# Fitting a minibinder to a DUF2935 protein

The surface this binder covers is mostly helical, mixing aromatic and methionine side chains with acidic and basic ones. It belongs to a DUF2935 domain-containing protein from Bacteroidota, and the sequence here may represent just one domain.

Target sequence: MLKIHTINSGANPENNKPRIKSLPGEEMIQSWMDEVLFWQEEIFFYNRFLTMGLGNVPHELRPEIDQLSQEFESYHAEIIPAFIKSMEELMNREEIEAEVSQAVVGKLHKHRSNLRALKMRLFPLFSELFHCEIR

The 93-residue minibinder meets this surface mainly through its second and third helices.

Starting binder sequence: DEEEEIEEVIEEAAEIIEAFRKIVISDDDDEDYEEVREIYSSFKEIFRKLRKYLEEKFSHGSFSSGSDIFLYIVMELFEVARELENLLEILEQ

In silico complex, binder last:
């Protein structure tokens, strides 16, 4: 069951409020941590899917699948764990400098964009792998 | 039983898409970030249900192809996730 119905908090309907410039607070950093941990769940599943599907994959698709799996593994084994460490260090500080905060946001957005690009390469392969598993 | 699981995912995906469309119409920036994060959390739960469904099919060797409904759900959820991420990035600047 989704909790979307609890989003309506009765806030003032003031349409011209200025956008809050992001200095990351503790809640925002925790939300980023939750998102990055979810990326690990996604990547683990995608690598399992790619590996288990290899037996019936058309020969011409194997180089793309191997390259994609390798890129996902780099994120799983190296990039995401290092980024999690960086965010844990921010959560332990009493003060966060603006330059450090901007660097973390920049890395978050870069990783989000890179993973999105990997998924854009993966999802068309679902149709190929799905059809190849008839029988 | 397995068809009941995919039908539940379809219904939950439709609720997420509807909730996202309401946020796009709203101009309240403060509520938009928290609401977008809540919808993103619901998207993560649907991904976990889809993962469970696919892992069960893989382990039984019964994963079938040709389900247009499954493919459409995956593509729709990917598009929603992409739009949610773009909105999150705007709000995080």
């Amino acid at each position: 069951m989704l909790k979307i119905h609890t989003i309506n908090s009765g806030a003032n309907p003031e349409n011209n409020k200025p956008r809050i410039k992001s200095l990351p607070g503790e809640e925002m950093i925790q939300s980023w941590m939750d998102e990055v941990l979810f990326w690990q769940e996604e990547i683990f599943f995608y690598n399992r899917f790619l590996t288990m599907g290899l037996g019936n994959v058309p020969h011409e698709l194997r180089p793309e699948i191997d390259q994609l799996s390798q890129e996902f593994e780099s994120y799983h084994a190296e990039i995401i764990p290092a980024f999690i460490k960086s965010m844990e260090e921010l959560m332990n500080r009493e003060e966060i400098e603006a330059e450090v905060s901007q660097a973390v946001v920049g890395k978050l957005h870069k990783h989000r964009s890179n993973l999105r690009a990997l998924k854009m390469r993966l999802f068309p392969l679902f149709s190929e792998l799905f059809h190849c598993e008839i029988r | 039983d397995e068809e009941e699981e995919i039908e539940e995912v379809i219904e939950e995906a439709a609720e997420i898409i509807e909730a996202f469309r309401k946020i796009v119409i709203s101009d309240d920036d403060d509520e938009d970030y928290e609401e977008v994060r809540e919808i993103y959390s619901s998207f993560k739960e649907i991904f976990r249900k889809l993962r469970k469904y696919l892992e069960e099919k893989f382990s039984h060797g019964s994963f079938s192809s040709g389900s247009d409904i499954f493919l459409y759900i995956v593509m729709e959820l990917f598009e929603v996730a992409r739009e949610l991420e773009n909105l999150l990035e705007i709000l995080e600047q």

All structures and outcomes here are computed, not measured, with each change judged by how a model rates the predicted interface. Every trial makes substitutions in the working design, the best-ranked binder up to that point.

## Trial 1: E15Q, E85Q, E92L

Q: What happens when E15Q in helix 1, with E85Q and E92L in helix 3, removes three negative charges?

A: The result is a large predicted loss, with no reliable placement of the binder. Binder Glu85 normally forms salt bridges with target Arg116 and Lys119, while binder Glu92 pairs with target Arg112 and hydrogen-bonds to Trp32 and His109. Binder Glu15 has no stable partner, so the helix 3 substitutions are the likelier causes.

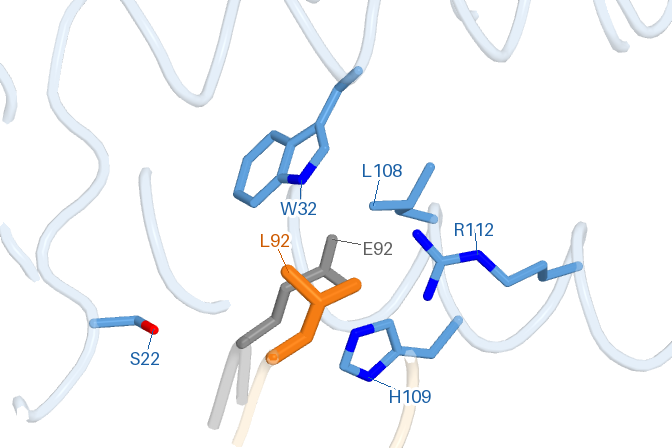
E92L, overlaid on the earlier pose near Trp32, His109 and Arg112, with the old side chain gray, the new one orange and target residues blue. The close-ups each come from a single predicted structure, whose polar contacts are dashed; the discussion ignores those that don't recur across predictions.

## Trial 2: D27A, F47L

Q: How does the binder fare with D27A in a loop and F47L in helix 2?

A: It ranks far worse, and its pose becomes uncertain. Binder Asp27 makes no lasting contact, whereas Phe47 lies against target Phe38, Glu42 and Phe45. Leucine may fill that aromatic patch less well, though the paired substitutions leave the cause open.

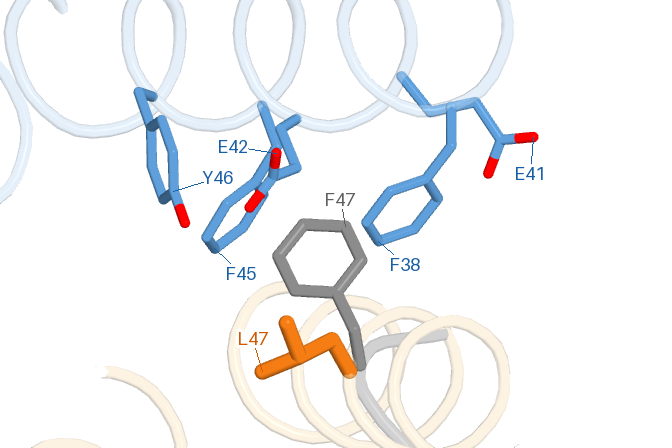
F47L, overlaid on the earlier pose beside target Phe38, Glu42 and Phe45.

## Trial 3: E55Q, E92W

Q: What follows from E55Q in helix 2 and E92W in helix 3?

A: The pair is predicted to impair binding severely, and no trustworthy pose emerges. Neither glutamine nor tryptophan can supply the salt bridges from binder Glu55 to target Arg48 and from binder Glu92 to target Arg112. Either loss could matter.

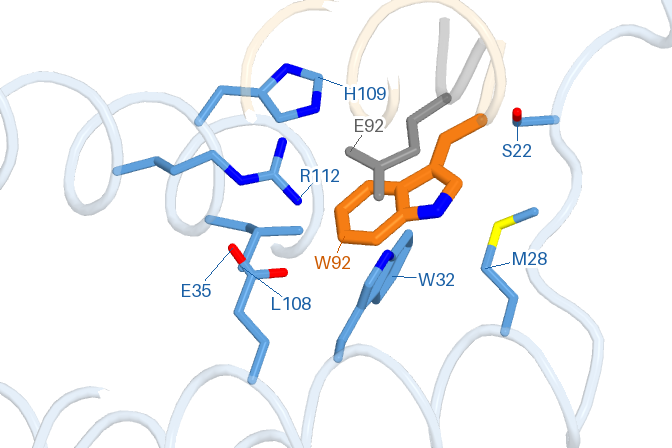
E92W, overlaid on the earlier pose near target Trp32, His109 and Arg112.

## Trial 4: F47L, F78Y, L91P

Q: What if F47L comes with F78Y and L91P, both in helix 3?

A: This combination is computed to be unfavorable, and the binder shifts. Binder Leu47 retains only target Phe38, while the ring at 78 leaves target Lys119, Met120 and Phe123 for Phe38 and Glu42. Position 91 has no steady partner either way, but proline may distort its helix.

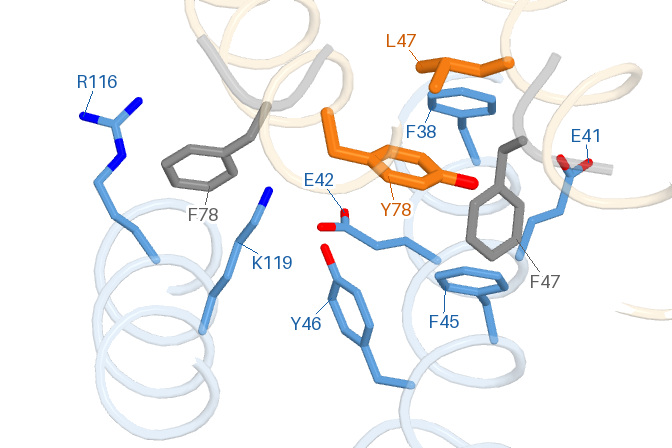
F78Y and F47L, with target Phe38, Glu42, Phe45 and Lys119.

## Trial 5: F58D, F63M

Q: How does replacing two rings, through F58D in helix 2 and F63M in the following loop, affect the design?

A: It brings a large predicted loss and leaves the pose unresolved. Binder Phe58 ordinarily covers target Phe49 and Met52, and binder Phe63 meets target Phe130. Burying aspartate against a nonpolar surface is probably costly, although F63M may contribute.

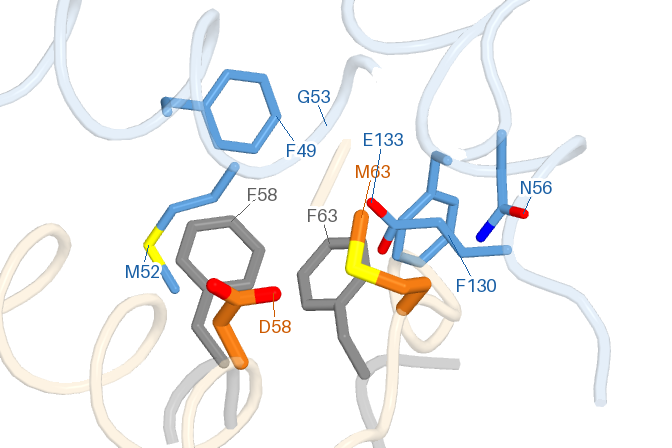
F58D and F63M, overlaid on the earlier pose near target Phe49, Met52 and Phe130.

## Trial 6: D30L, E89Q, I90N

Q: What do D30L in helix 2 and E89Q and I90N in helix 3 do together?

A: The ranking is essentially unchanged, and the starting sequence remains the working design. Binder Gln89 still touches target His109 but gives up glutamate's salt bridges to Arg112 and Arg116, suggesting that these are dispensable. Positions 30 and 90 make no consistent contact before or after.

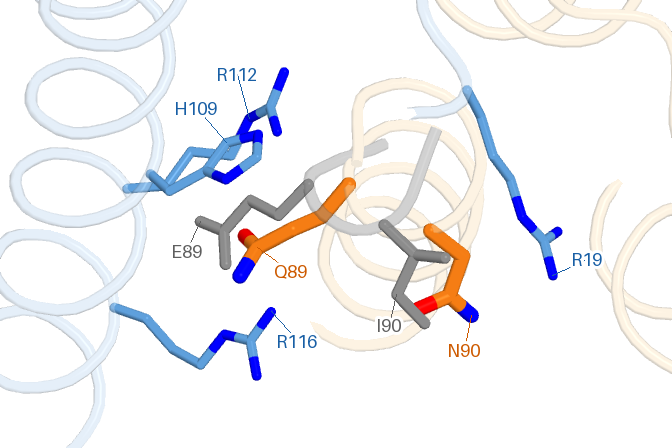
E89Q and I90N, with target Arg19, His109, Arg112 and Arg116.

## Trial 7: F58M, S65K, R82F

Q: What is the effect of F58M in helix 2 alongside S65K and R82F in helix 3?

A: The set is predicted to improve binding, and all three enter the working design. In an adjusted pose, binder Phe82 keeps arginine's contact with target Arg116 and adds Lys119, Met120 and Phe123. A neutral ring plausibly suits this partly basic, partly greasy patch better than another positive charge.

Binder Met58 keeps target Met52 and trades Phe49 for Ile134, while position 65 loses its faint touch on that isoleucine. No single substitution can take the credit.

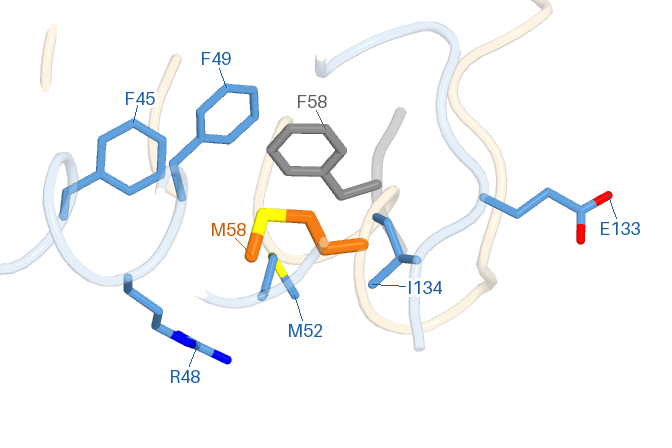
F58M, with target Phe49, Met52 and Ile134.

## Trial 8: R37Y, M58W, E89Y

Q: How do three new aromatics fare, R37Y and M58W in helix 2 and E89Y in helix 3?

A: They are predicted to diminish binding, and the pose moves. Binder Tyr37 loses arginine's salt bridge to target Glu35 and hydrogen bond to the Ser31 backbone. Binder Tyr89 touches target Arg112 without pairing charges. Binder Trp58 spreads across target Arg48, Phe49 and Met52, but any benefit appears outweighed.

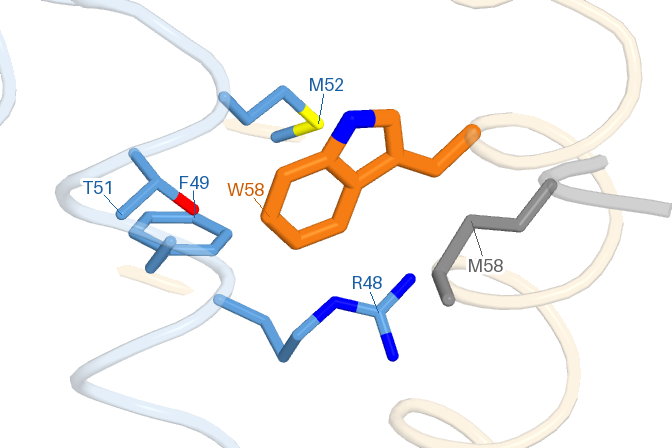
M58W near target Arg48, Phe49 and Met52, with the old binder overlaid on the new pose.

## Trial 9: E34K

Q: What comes of reversing one charge in helix 2 with E34K?

A: It gives a predicted gain and is carried forward. The contacts do not explain why: neither side chain steadily touches the target, and binder Arg37 loses its hydrogen bond to the target Ser31 backbone. Longer-range attraction to acidic target residues such as Glu27 is one possibility.

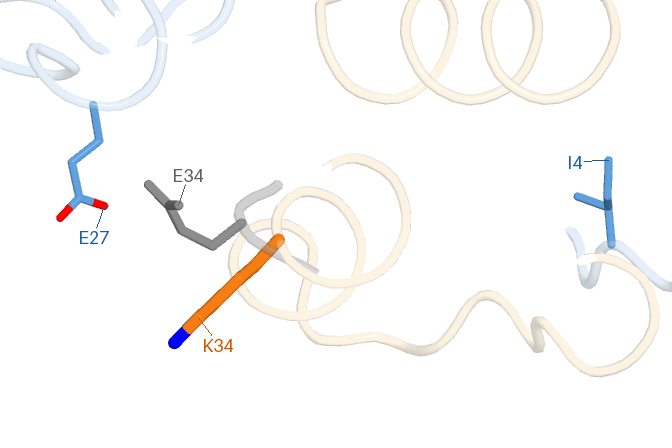
E34K, with target Ile4 and Glu27.

## Trial 10: K44I, L88Y

Q: How does the design respond to K44I in helix 2 with L88Y in helix 3?

A: It ranks far worse. Binder Ile44 rests on target Phe38, as lysine does, while binder Tyr88 presses against target Ser31 and Glu35 where leucine only grazes the surface. The binder moves, and its Arg37 switches from target Glu35 to Glu27. Tyrosine's bulk may disturb the fit, but its effect is not isolated.

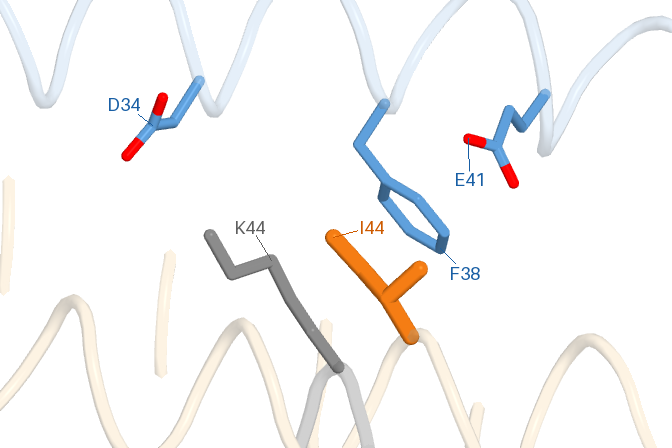
K44I, with target Asp34, Phe38 and Glu41.

## Trial 11: F47H

Q: What does a polar ring do in helix 2, when F47H is made alone?

A: It is computed to be unfavorable. Binder His47 keeps target Phe38 and Glu42 and hydrogen-bonds to Tyr46, but loses Phe45. The new bond apparently cannot replace the coverage of a larger, nonpolar ring.

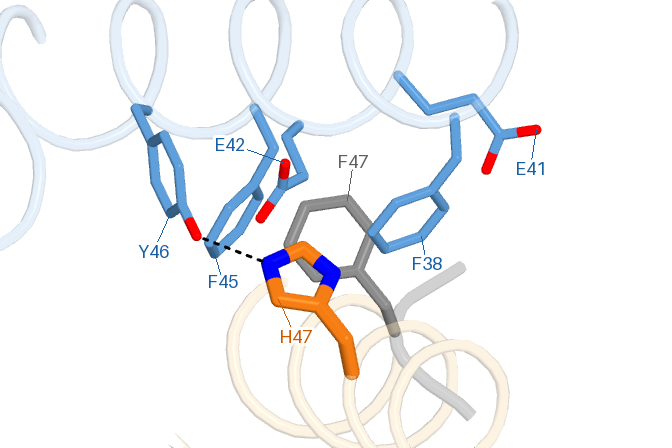
F47H, with target Phe38, Glu42, Phe45 and Tyr46.

## Trial 12: E85Q

Q: What happens when E85Q alone turns a helix 3 acid into an amide?

A: The substitution is predicted to impair binding. Binder Glu85 lies against target Arg112 and pairs with Arg116, whereas glutamine only brushes the surface. Binder Glu89 also loses its salt bridge to target Arg112. Since acid and amide are similar in shape, charge is probably what matters at 85.

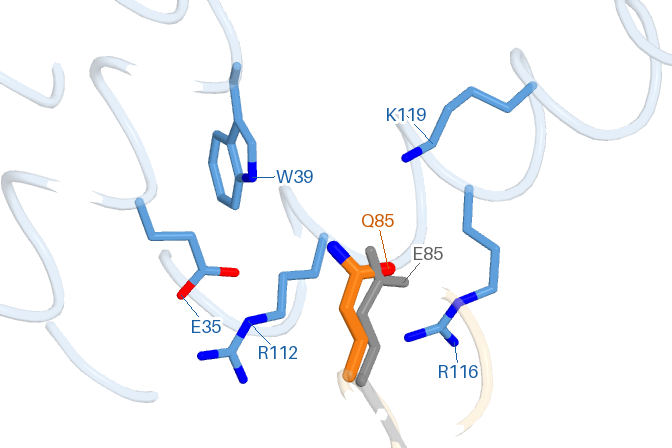
E85Q, with target Glu35, Arg112, Arg116 and Lys119.

## Trial 13: M58D, F78M, E85W

Q: Where do M58D in helix 2 and F78M and E85W in helix 3 leave the design?

A: It suffers a large predicted loss, with no dependable pose. Aspartate replaces a methionine that touches target Arg48, Phe49, Met52 and Ile134. Also gone are the binder's Phe78 ring, against target Tyr46 and Phe123, and its Glu85 charge, opposite target Arg116. Any of these could contribute.

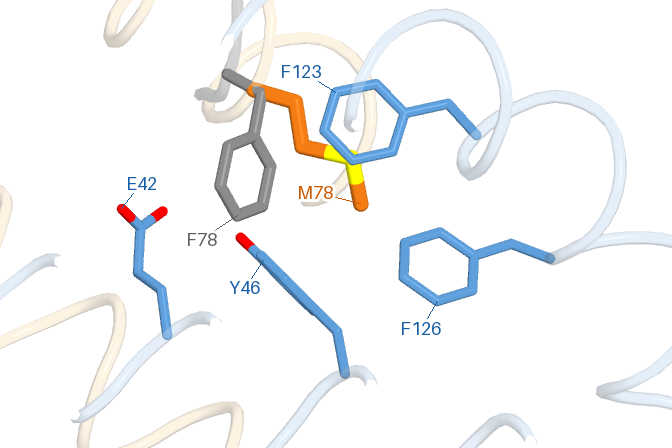
F78M, overlaid on the earlier pose near target Tyr46, Phe123 and Phe126.

## Trial 14: F47N, E85L, L88M

Q: What results from F47N in helix 2 with E85L and L88M in helix 3?

A: Together they are predicted to diminish binding sharply. In a shifted pose, binder Asn47 touches target Phe38 and hydrogen-bonds to Glu42 but loses Phe45 and Tyr46. Binder Leu85 cannot pair with target Arg116, and binder Met88 finds no stable partner. The result fits the single substitutions at 47 and 85.

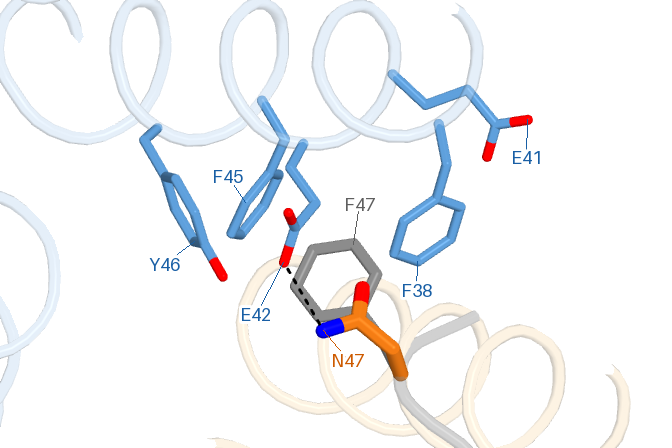
F47N, with target Phe38, Glu42, Phe45 and Tyr46.

## Trial 15: Y40D

Q: How does Y40D, exchanging a helix 2 ring for a short acid, play out?

A: It is computed to be strongly unfavorable. Binder Tyr40 rests on target Glu35, but aspartate makes no lasting contact. The binder shifts, and its Tyr33 loses target Met28 and Trp32. Lost packing and repulsion between acids are both plausible causes.

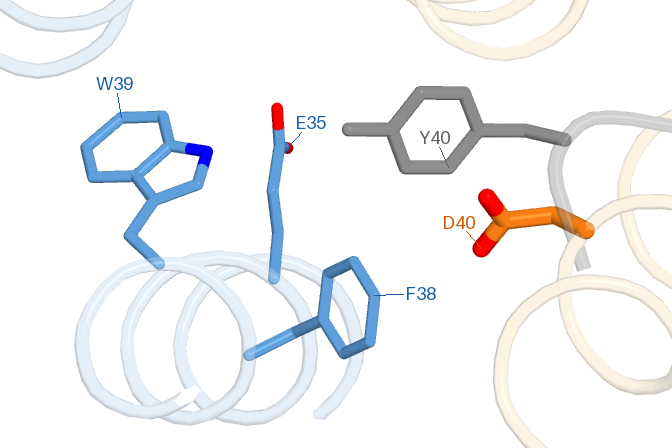
Y40D, with target Glu35, Phe38 and Trp39.

## Trial 16: K44I, F78V

Q: What if K44I in helix 2 is paired with F78V in helix 3?

A: This pair is predicted to boost binding and joins the working design. Binder Ile44 now reaches target Leu37 and Glu41 as well as Phe38, while the smaller binder Val78 keeps target Phe123 and releases Tyr46. The binder resettles, bringing its Asp30 and Tyr33 against target Glu27.

Valine may make room for this arrangement. The contrast with trial 10 shows why K44I cannot be judged apart from its companion.

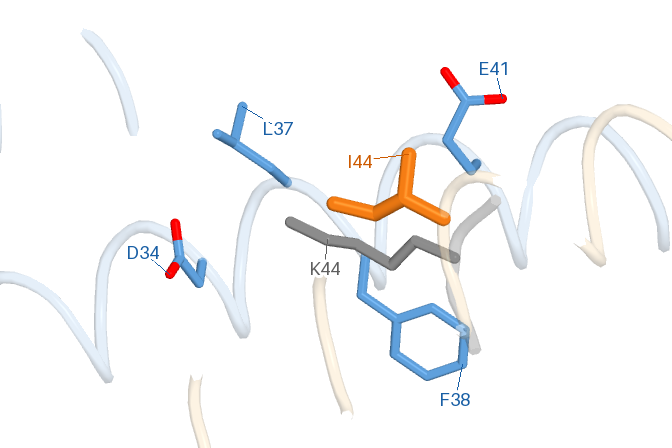
K44I near target Leu37, Phe38 and Glu41, with the old binder overlaid on the new pose.

## Trial 17: M58L, L71F

Q: What do two nonpolar exchanges do, M58L in helix 2 and L71F in helix 3?

A: They produce a large predicted loss and move the binder. Its Leu58 keeps target Met52 but loses Ile134, and its Phe71 keeps target Phe130 but trades Phe126 for Cys132. Shape seems to matter here, beyond hydrophobicity alone.

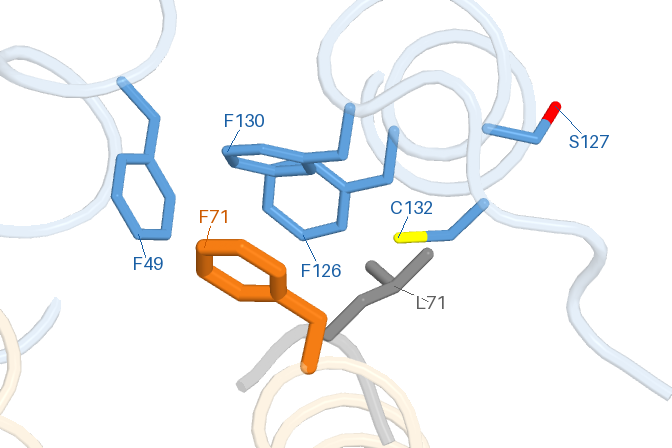
L71F, with target Phe126, Phe130 and Cys132.

## Trial 18: R37F

Q: How does R37F, replacing a positive charge in helix 2 with a ring, compare?

A: It ranks worse. In the working design, binder Arg37 forms salt bridges with target Glu27 and Asp34. Phenylalanine instead lies against target Ser31 and Glu35 in an altered pose, which suggests that this acidic patch prefers a positive partner.

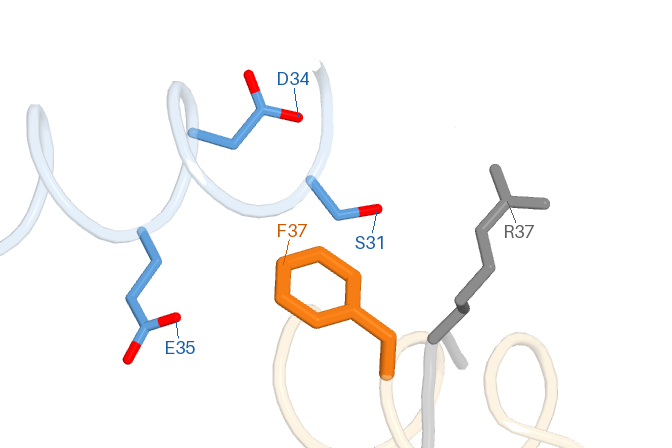
R37F near target Ser31, Asp34 and Glu35, with the old binder overlaid on the new pose.

## Trial 19: E89N

Q: What changes when E89N puts a shorter, neutral side chain in helix 3?

A: The predicted effect is about neutral, and the substitution is not kept. Binder Glu89 only skims target Arg112 and Arg116, while asparagine hydrogen-bonds to Arg112 as the pose shifts. As in trial 6, this charge appears optional.

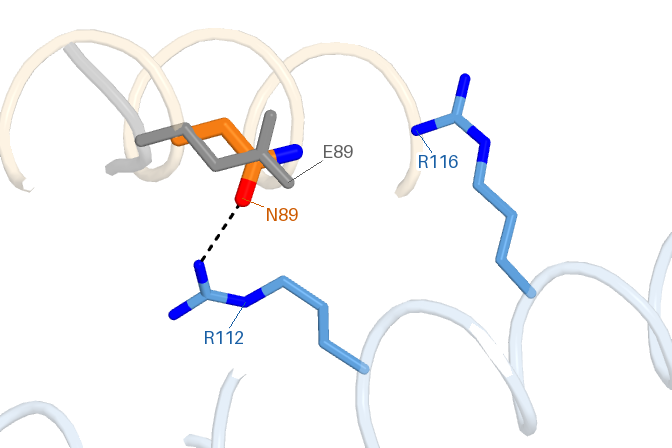
E89N, with target Arg112 and Arg116.

## The resulting design

The best design comes from trial 16 and carries E34K, K44I, F58M, S65K, F78V and R82F. It ranks far better than the start, and its interface is predicted with confidence.

Final binder sequence: DEEEEIEEVIEEAAEIIEAFRKIVISDDDDEDYKEVREIYSSFIEIFRKLRKYLEEKMSHGSFSKGSDIFLYIVMELVEVAFELENLLEILEQ

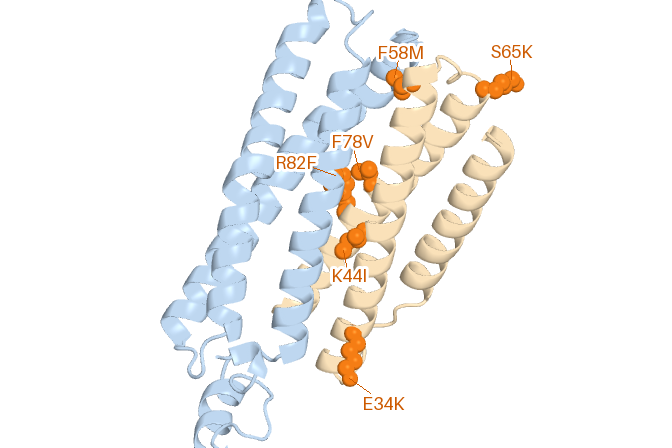
The whole final complex, with the target pale blue, the binder pale orange and side chains that differ from the start as orange spheres.

## What this target wants from a binder

The predictions favor a well-fitted nonpolar center. On binder helix 2, Phe47 covers target Phe38, Phe45 and Tyr46, and binder Tyr40 lies across target Asp34, Glu35 and Phe38. Single substitutions support keeping both rings. Binder Ile44, Met58, Leu71, Val78 and Phe82 extend the packing, although their support comes only from combined substitutions.

Around that center, the predictions favor complementary charges: binder Arg37 facing target Glu27 and Asp34, with binder Lys34 nearby, and binder Glu85 facing target Arg116 and Lys119. Binder Glu55 and Glu92, paired with target Arg48 and Arg112 respectively, look worth preserving, though neither is tested alone. Position 89 tolerates neutral amides.

The predictions discourage aspartate at binder positions 40 and 58, smaller or polar side chains at 47, and removing the charge at 37 or 85. Aromatic bulk at 71 or 88 also calls for caution, since each appears in a pair that displaces the binder and is predicted to weaken binding greatly.